Mutating a nanobody against a rhodanese domain

The target was a rhodanese domain-containing protein from Campylobacterota, and the sequence used may represent just one domain of it.

Target sequence: MKKIIFIMMIGVSLMAQFKTISTSDVEQIVKDGKIAIIDIRRADEFKQYGTIKGSHKLTFFDSKGAYDIQKWMAKFTKIVKTKDTPFVLVCAHANRTKAVGRFLNENGYTNVQELDGGINYGWIDKGKKTVK

Starting nanobody: QVQLQESGGGLVQAGGSLRLSCAASGRTSSIVTMGWFRQAPGKEREFVAAVDFVGRRTYNADSVKGRFTISRDNAKNTVSLQMNSLKPEDTAVYYCAAAHSGRGYDGGYVYWGQGTQVTVSS

Computed backbone of the complex, before any changes:
């Protein structure tokens, strides 16, 4: 009875969650280099604030808030090759990543993560380095 | 690869209300905007309302602002248009449309339903 319940809970919970993860979790991801970090900010934000080391720069929303999902997904799927592949989304304050992360999770991506507070609150304000 | 099916059209008296629905089926995973257009006889098709699924933003044409409300049910790939305070000039064929871009009223609507007639009598 316990073993069956435990297996079912693991399967449901782990396969379908969109998670907000900590600064220290992202630090470990950067150190390990095994999980893609995808920064969805605009190019002017990359230039002004830099990125977390090793991040893929893949702008989602333009300055008018517009986007094209087919063009974005064509590039995204070259980085995140399966719907079970884990990845971390980053934006300035975690608002854009909540929108995009929810959409990806609703569309079958099972290991969607975002940095708590985005790069500004969850990285830069905590004294962590960026690269330009 | 996406089919759109409208329902809920009909005849209604001025000042009345009607609710249109549109269900999307097929390869819907890349649909990020759904909306409504209308076309009265002898007139050009015009934008009515849209909802952007990723940004969760709604858009309304000025002519229907405050009277029509678009909403989405994510679980069912369905959008609805609640039409209140209907006027004879709202009489048209209403078309559901869908897009792969989050641009609101702008182009990029590539899938279209067959349309549903709304007739508002004076």
């Amino acid at each position: 009875m316990k073993k069956i319940i435990f297996i079912m809970m693991i399967g449901v919970s782990l396969m379908a969650q969109f998670k907000t993860i900590s600064t220290s979790d992202v630090e470990q991801i950067v150190k390990d280099g095994k999980i893609a970090i995808i920064d969805i900010r605009r190019a002017d934000e990359f230039k002004q604030y830099g990125t977390i080391k090793g991040s893929h720069k893949l702008t989602f929303f333009d300055s008018k808030g517009a986007y094209d999902i087919q063009k974005w997904m064509a590039k995204f799927t070259k980085i995140v090759k399966t719907k079970d592949t884990p990845f971390v989304l980053v934006c300035a304050h975690a608002n854009r990543t909540k929108a995009v992360g929810r959409f990806l999770n609703e569309n079958g991506y099972t290991n969607v993560q975002e940095l708590d507070g985005g790069i500004n609150y969850g990285w830069i304000d905590k004294g962590k380095k960026t690269v330009k | 690869q996406v089919q759109l099916q409208e329902s809920g059209g009909g005849l209604v008296q001025a000042g009345g209300s009607l609710r249109l629905s549109c269900a999307a089926s097929g390869r819907t995973s890349s649909i990020v905007t759904m909306g409504w257009f209308r076309q009265a006889p002898g007139k050009e098709r015009e934008f009515v309302a849209a909802v952007d699924f990723v940004g969760r933003r709604t858009y309304n044409a000025d002519s229907v602002k405050g009277r029509f409300t678009i909403s989405r049910d994510n679980a069912k790939n369905t959008v609805s248009l609640q039409m209140n305070s209907l006027k004879p000039e709202d009489t048209a064929v209403y078309y559901c449309a869908a897009a792969h871009s989050g641009r609101g009223y702008d182009g990029g609507y590539v899938y279209w339903g067959q349309g549903t007639q709304v007739t508002v009598s004076s």

The site comprised a target loop (F60, F61 and K64 through D68) and helical residues, including I69, Q70, M73 and a stretch from A99 to N107. Residues are numbered sequentially along each chain, not by an antibody scheme, and all mutations were in the nanobody. Every structure and effect on binding was computed rather than measured, with outcomes reflecting how a structure prediction model rated the interface. Each mutant was made from, and compared with, the best design so far, called the reference.

1. S29L/S101F/R103L replaced three residues at the fringe of the interface: S29 grazed target F103 and N107, S101 target Y67 and D68, and R103 target A66. Predicted binding was greatly reduced, and the starting design remained the reference. The mutant could not be placed reliably on the target, and no one mutation could be blamed.

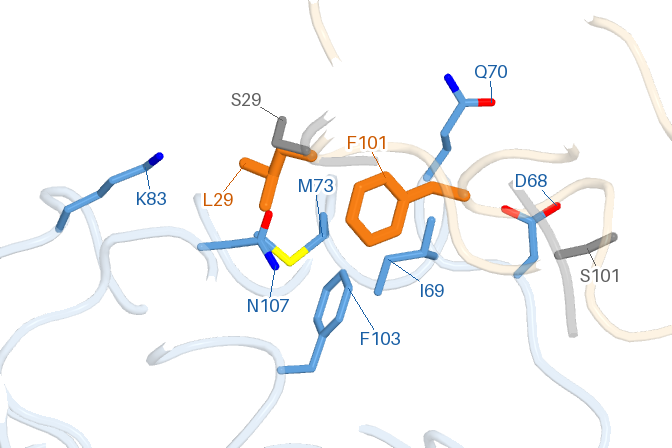
S101F and S29L, overlaid on the reference pose near target D68, F103 and N107, with old side chains gray, new ones orange and target residues blue. In every panel, a dashed line is a polar contact in that particular model; only those that persist from model to model count as bonds in the text.

2. S30L changed a CDR1 serine that only brushed target I69. The modelled interaction got stronger, and this mutant became the reference. L30 packed against target I69, suggesting that the longer, nonpolar side chain covered hydrophobic surface that serine had left exposed.

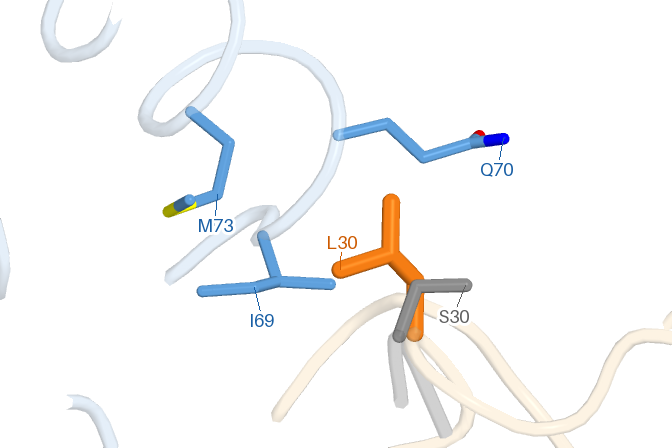
S30L beside target I69, Q70 and M73.

3. R57M replaced a CDR2 arginine that donated a hydrogen bond to the backbone of target G65. Predicted binding fell sharply, so arginine was kept. No dependable pose emerged, perhaps because the methionine side chain could not supply that bond.

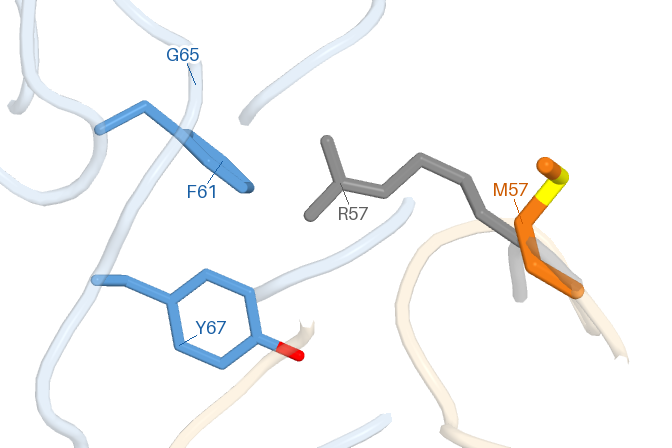
R57M with target F61, G65 and Y67.

4. G55L added a side chain where a CDR2 glycine lightly touched target Y67. Predicted binding improved, and G55L joined S30L in the reference. The leucine rested against target F61, probably extending the hydrophobic interface onto that aromatic ring.

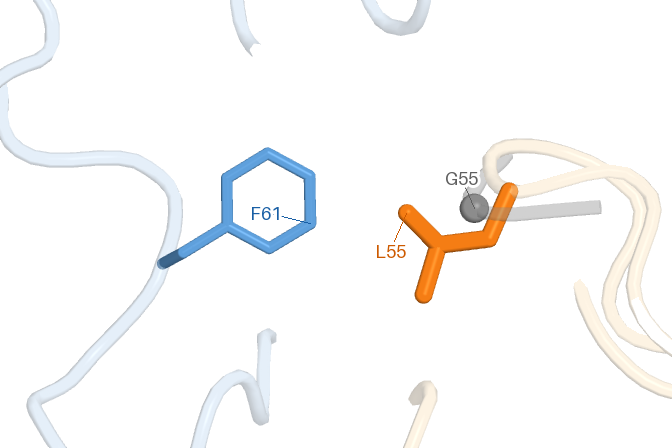
G55L next to target F61.

5. R56L removed an arginine that formed a salt bridge with target E106 while lying against the like-charged target R102. Predicted binding was essentially unchanged, and the mutation was not retained. L56 still contacted target R102, which gained a hydrogen bond to the backbone of nanobody V54. That bond and the relief of repulsion may have offset the lost salt bridge.

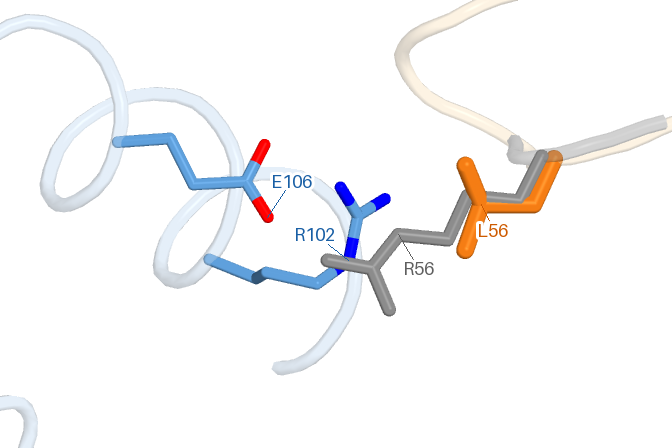
R56L with target R102 and E106.

6. R56V/H100T/S101T altered the same arginine and two CDR3 residues. H100 shared a backbone hydrogen bond with target I69 and leaned on target Q70, while S101 skimmed target Y67 and D68. The modelled interaction got weaker, and the reference stood. T101 and R103 gained packing on target D68 and A66, respectively, but V56 lost the salt bridge and scarcely reached target R102, and T100 kept only its backbone bond. The losses from the shorter side chains plausibly outweighed the gains.

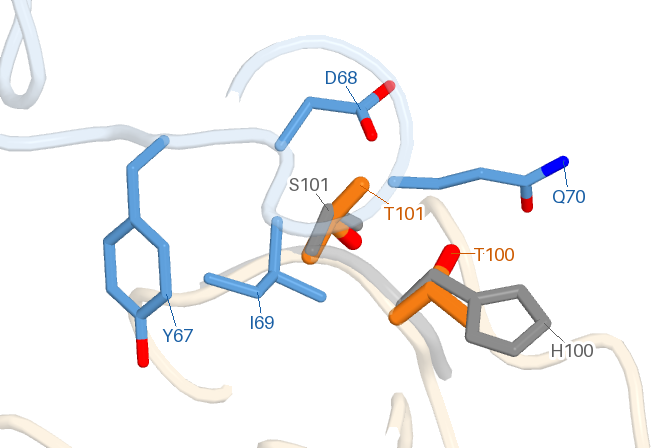
H100T and S101T along target Y67, D68, I69 and Q70.

7. F53Y/S101T/G107K changed F53, which grazed target F103; S101, marginally touching target Y67 and D68; and G107, which had no lasting contact. Predicted binding improved, and all three mutations entered the reference. Neither Y53 nor K107 engaged the target steadily, but T101 packed against target D68. Elsewhere, L55 reached target Y67, and R103 lay against target G65 and hydrogen-bonded to the backbone of target K64. A closer fit along the target loop may explain the gain, which could not be assigned to one mutation.

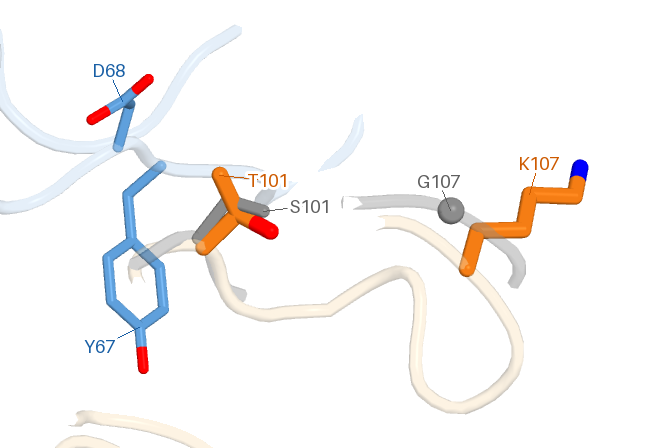
S101T and G107K, shown with target Y67 and D68.

8. S29L, now on its own, enlarged the serine that brushed target F103 and N107. Predicted binding was reduced, and serine stayed. L29 packed against both target residues, so the contacts did not explain the decline: more contact need not mean a better predicted interface.

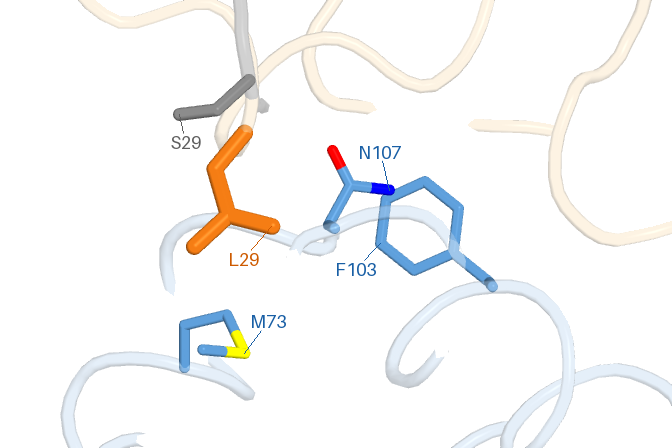
S29L near target M73, F103 and N107.

9. D52I replaced a CDR2 aspartate that both hydrogen-bonded to target Y67 and packed against it. The modelled interaction became much weaker, and the mutant was discarded. Its position on the target was uncertain. The isoleucine side chain cannot form hydrogen bonds, so the tyrosine probably needed a suitable polar partner here.

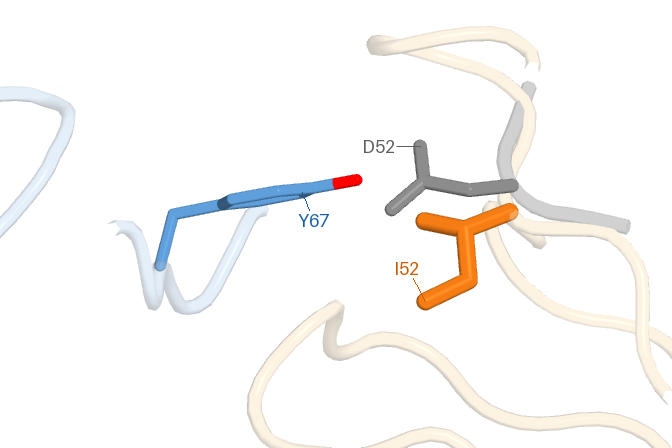
D52I beside target Y67.

10. V32Y/V54K/H100L changed three central residues. V32 sat against target Y67, I69 and F103; V54 nestled among target F60, Y67, A99, V100 and F103; and H100 engaged target I69 and Q70. Predicted binding dropped steeply, leaving the reference in place. No reliable complex was obtained. Crowding by tyrosine or burial of lysine's charge were plausible causes, but neither was tested separately.

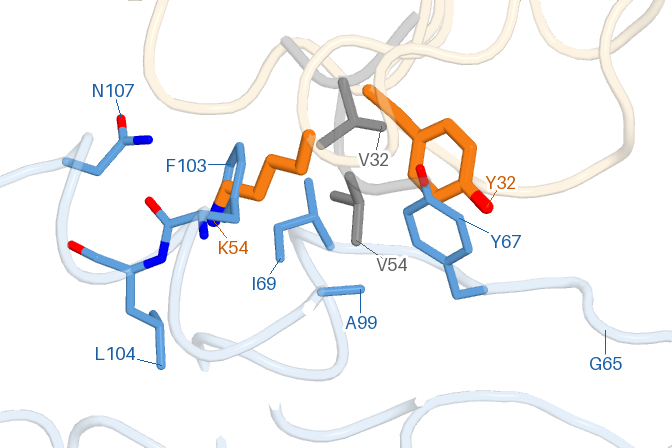
V54K and V32Y, overlaid on the reference pose near target Y67, I69, A99 and F103.

11. S29G/H100S/K107A shortened S29, at the edge of target F103 and N107; H100, on target I69 and Q70; and K107, which had no steady partner. Predicted binding was greatly reduced, and none was kept. G29 and A107 changed little in their contacts. S100 preserved the backbone bond but lost target Q70, and L55 no longer packed on target Y67. Both losses may have contributed.

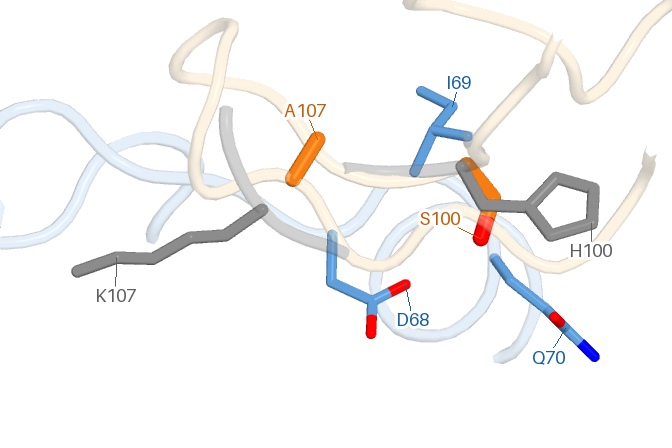
H100S and K107A, shown with target D68, I69 and Q70.

12. S29G/L55S/R56K changed the peripheral S29, together with L55, which covered target F61 and Y67, and R56, which met target R102 and E106. The modelled interaction got far weaker, and the reference held. The nanobody adopted a different pose, with the G29 backbone hydrogen-bonded to target E106, K56 grazing target H93 and N95, and S55 lacking steady contact. Losing the leucine's aromatic partners may have helped dislodge CDR2.

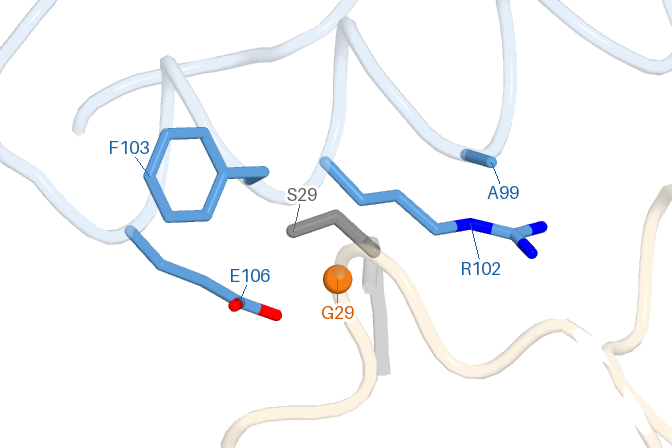
S29G near target A99, R102, F103 and E106, with the reference nanobody overlaid on the mutant's pose.

13. S29F/L30F/V32L enlarged three CDR1 residues: S29, bordering target F103 and N107; L30, on target I69 and M73; and V32, on target Y67, I69 and F103. A large reduction in predicted binding followed, and the mutant was set aside. F30 and L32 kept those partners, and F29 only brushed target K83 and N107. However, V54 lost target V100, L55 lost target Y67, and R103 lost its bond to target K64. The added bulk may have shifted the other nanobody loops.

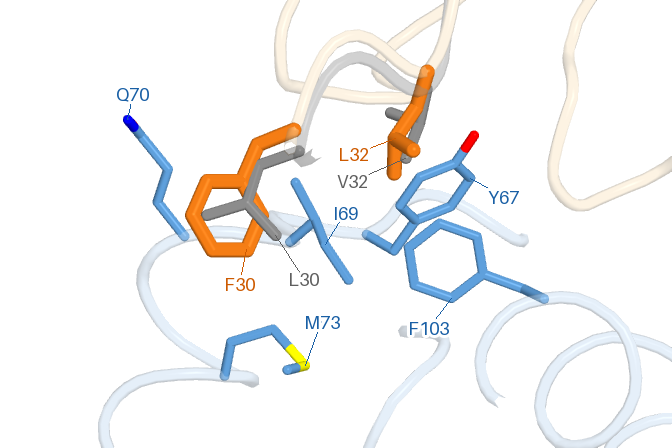
V32L and L30F among target Y67, I69, M73 and F103.

14. S29H placed histidine where serine lightly touched target F103 and N107. The modelled interaction was about as strong as before, and the reference kept serine. H29 made the same glancing contacts, consistent with a position that contributed little directly.

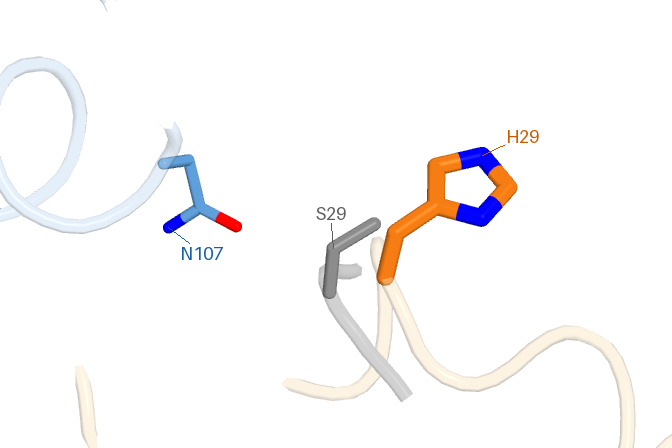
S29H near target N107.

15. S29L/D52Q/G102D altered that peripheral serine and two partners of target Y67: D52, which hydrogen-bonded to it, and G102, which paired with it backbone to backbone. Predicted binding was much reduced, and the mutations were dropped. L29 packed on target N107, Q52 made no steady contact, and D102 traded the backbone pairing for packing and another hydrogen bond with target Y67. H100 also lost its bond to target I69, while V54 and L55 lost target V100 and Y67, respectively. Disrupted backbone pairing was probably part of the cause.

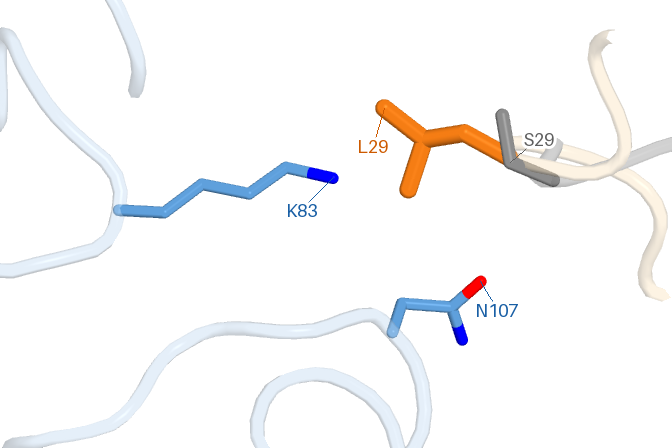
S29L with target K83 and N107.

16. D52N/G102Y/R103K changed the same two partners of target Y67, plus R103, which bonded to the backbone of target K64 and lay along target G65 and A66. The modelled interaction weakened greatly, so the reference was retained. No trustworthy pose was found. Tyrosine may not have fitted where glycine approached the target backbone, although the other mutations could also have been responsible.

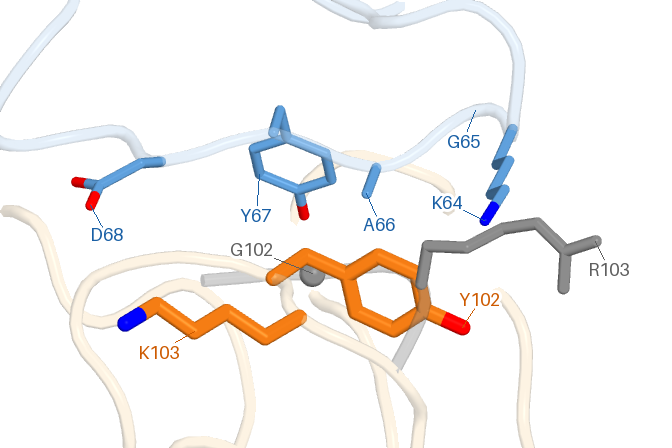
R103K and G102Y, overlaid on the reference pose along target K64 through D68.

17. R103T shortened the arginine that ran along target K64, G65 and A66. Predicted binding was effectively unchanged, and arginine remained. T103 kept only target A66, and L55 lost its packing on target Y67, suggesting that the missing contacts were dispensable when the rest of the interface held.

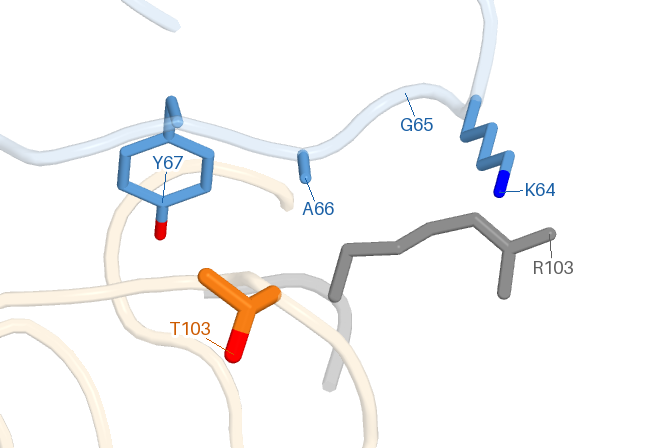
R103T beside target K64, G65, A66 and Y67.

The best design was mutant 7, which carried S30L/F53Y/G55L/S101T/G107K relative to the start. Its predicted binding was greatly improved over the starting nanobody's, and its interface was modelled with confidence.

Final nanobody: QVQLQESGGGLVQAGGSLRLSCAASGRTSLIVTMGWFRQAPGKEREFVAAVDYVLRRTYNADSVKGRFTISRDNAKNTVSLQMNSLKPEDTAVYYCAAAHTGRGYDKGYVYWGQGTQVTVSS

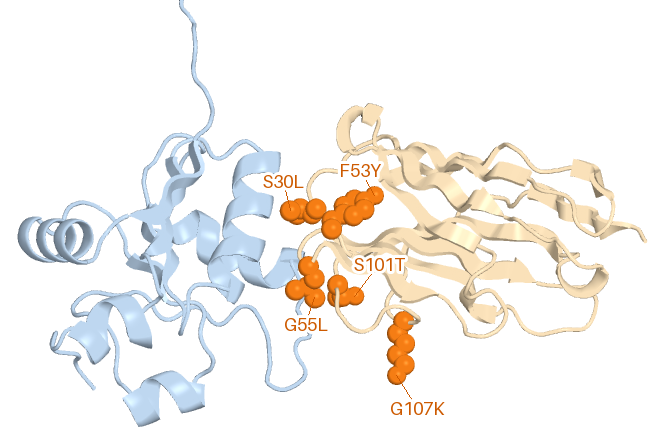
The final complex, with the target pale blue, the nanobody pale orange and side chains that differ from the start as orange spheres.

Against this target, the predictions favored moderately sized hydrophobic side chains around target Y67, I69 and F103. Nanobody V32 and V54 formed the center, and leucines at 30 and 55 extended it toward target M73 and F61. Only those leucines improved predicted binding as single mutations; Y53, T101 and K107 were favored as a group.

The predictions also favored keeping hydrogen bonds along the target loop: D52 to target Y67, R57 to target G65 as seen in the starting design, and the backbones of H100 and G102 to target I69 and Y67. Nanobody position 56 tolerated leucine, and 103 threonine. The changes to avoid were hydrophobic replacements for D52 or R57 and leucine at 29. On the less direct evidence of combined mutants, the predictions also disfavored extra bulk or charge in the hydrophobic center, a small polar residue at 55, and replacement of H100 or G102.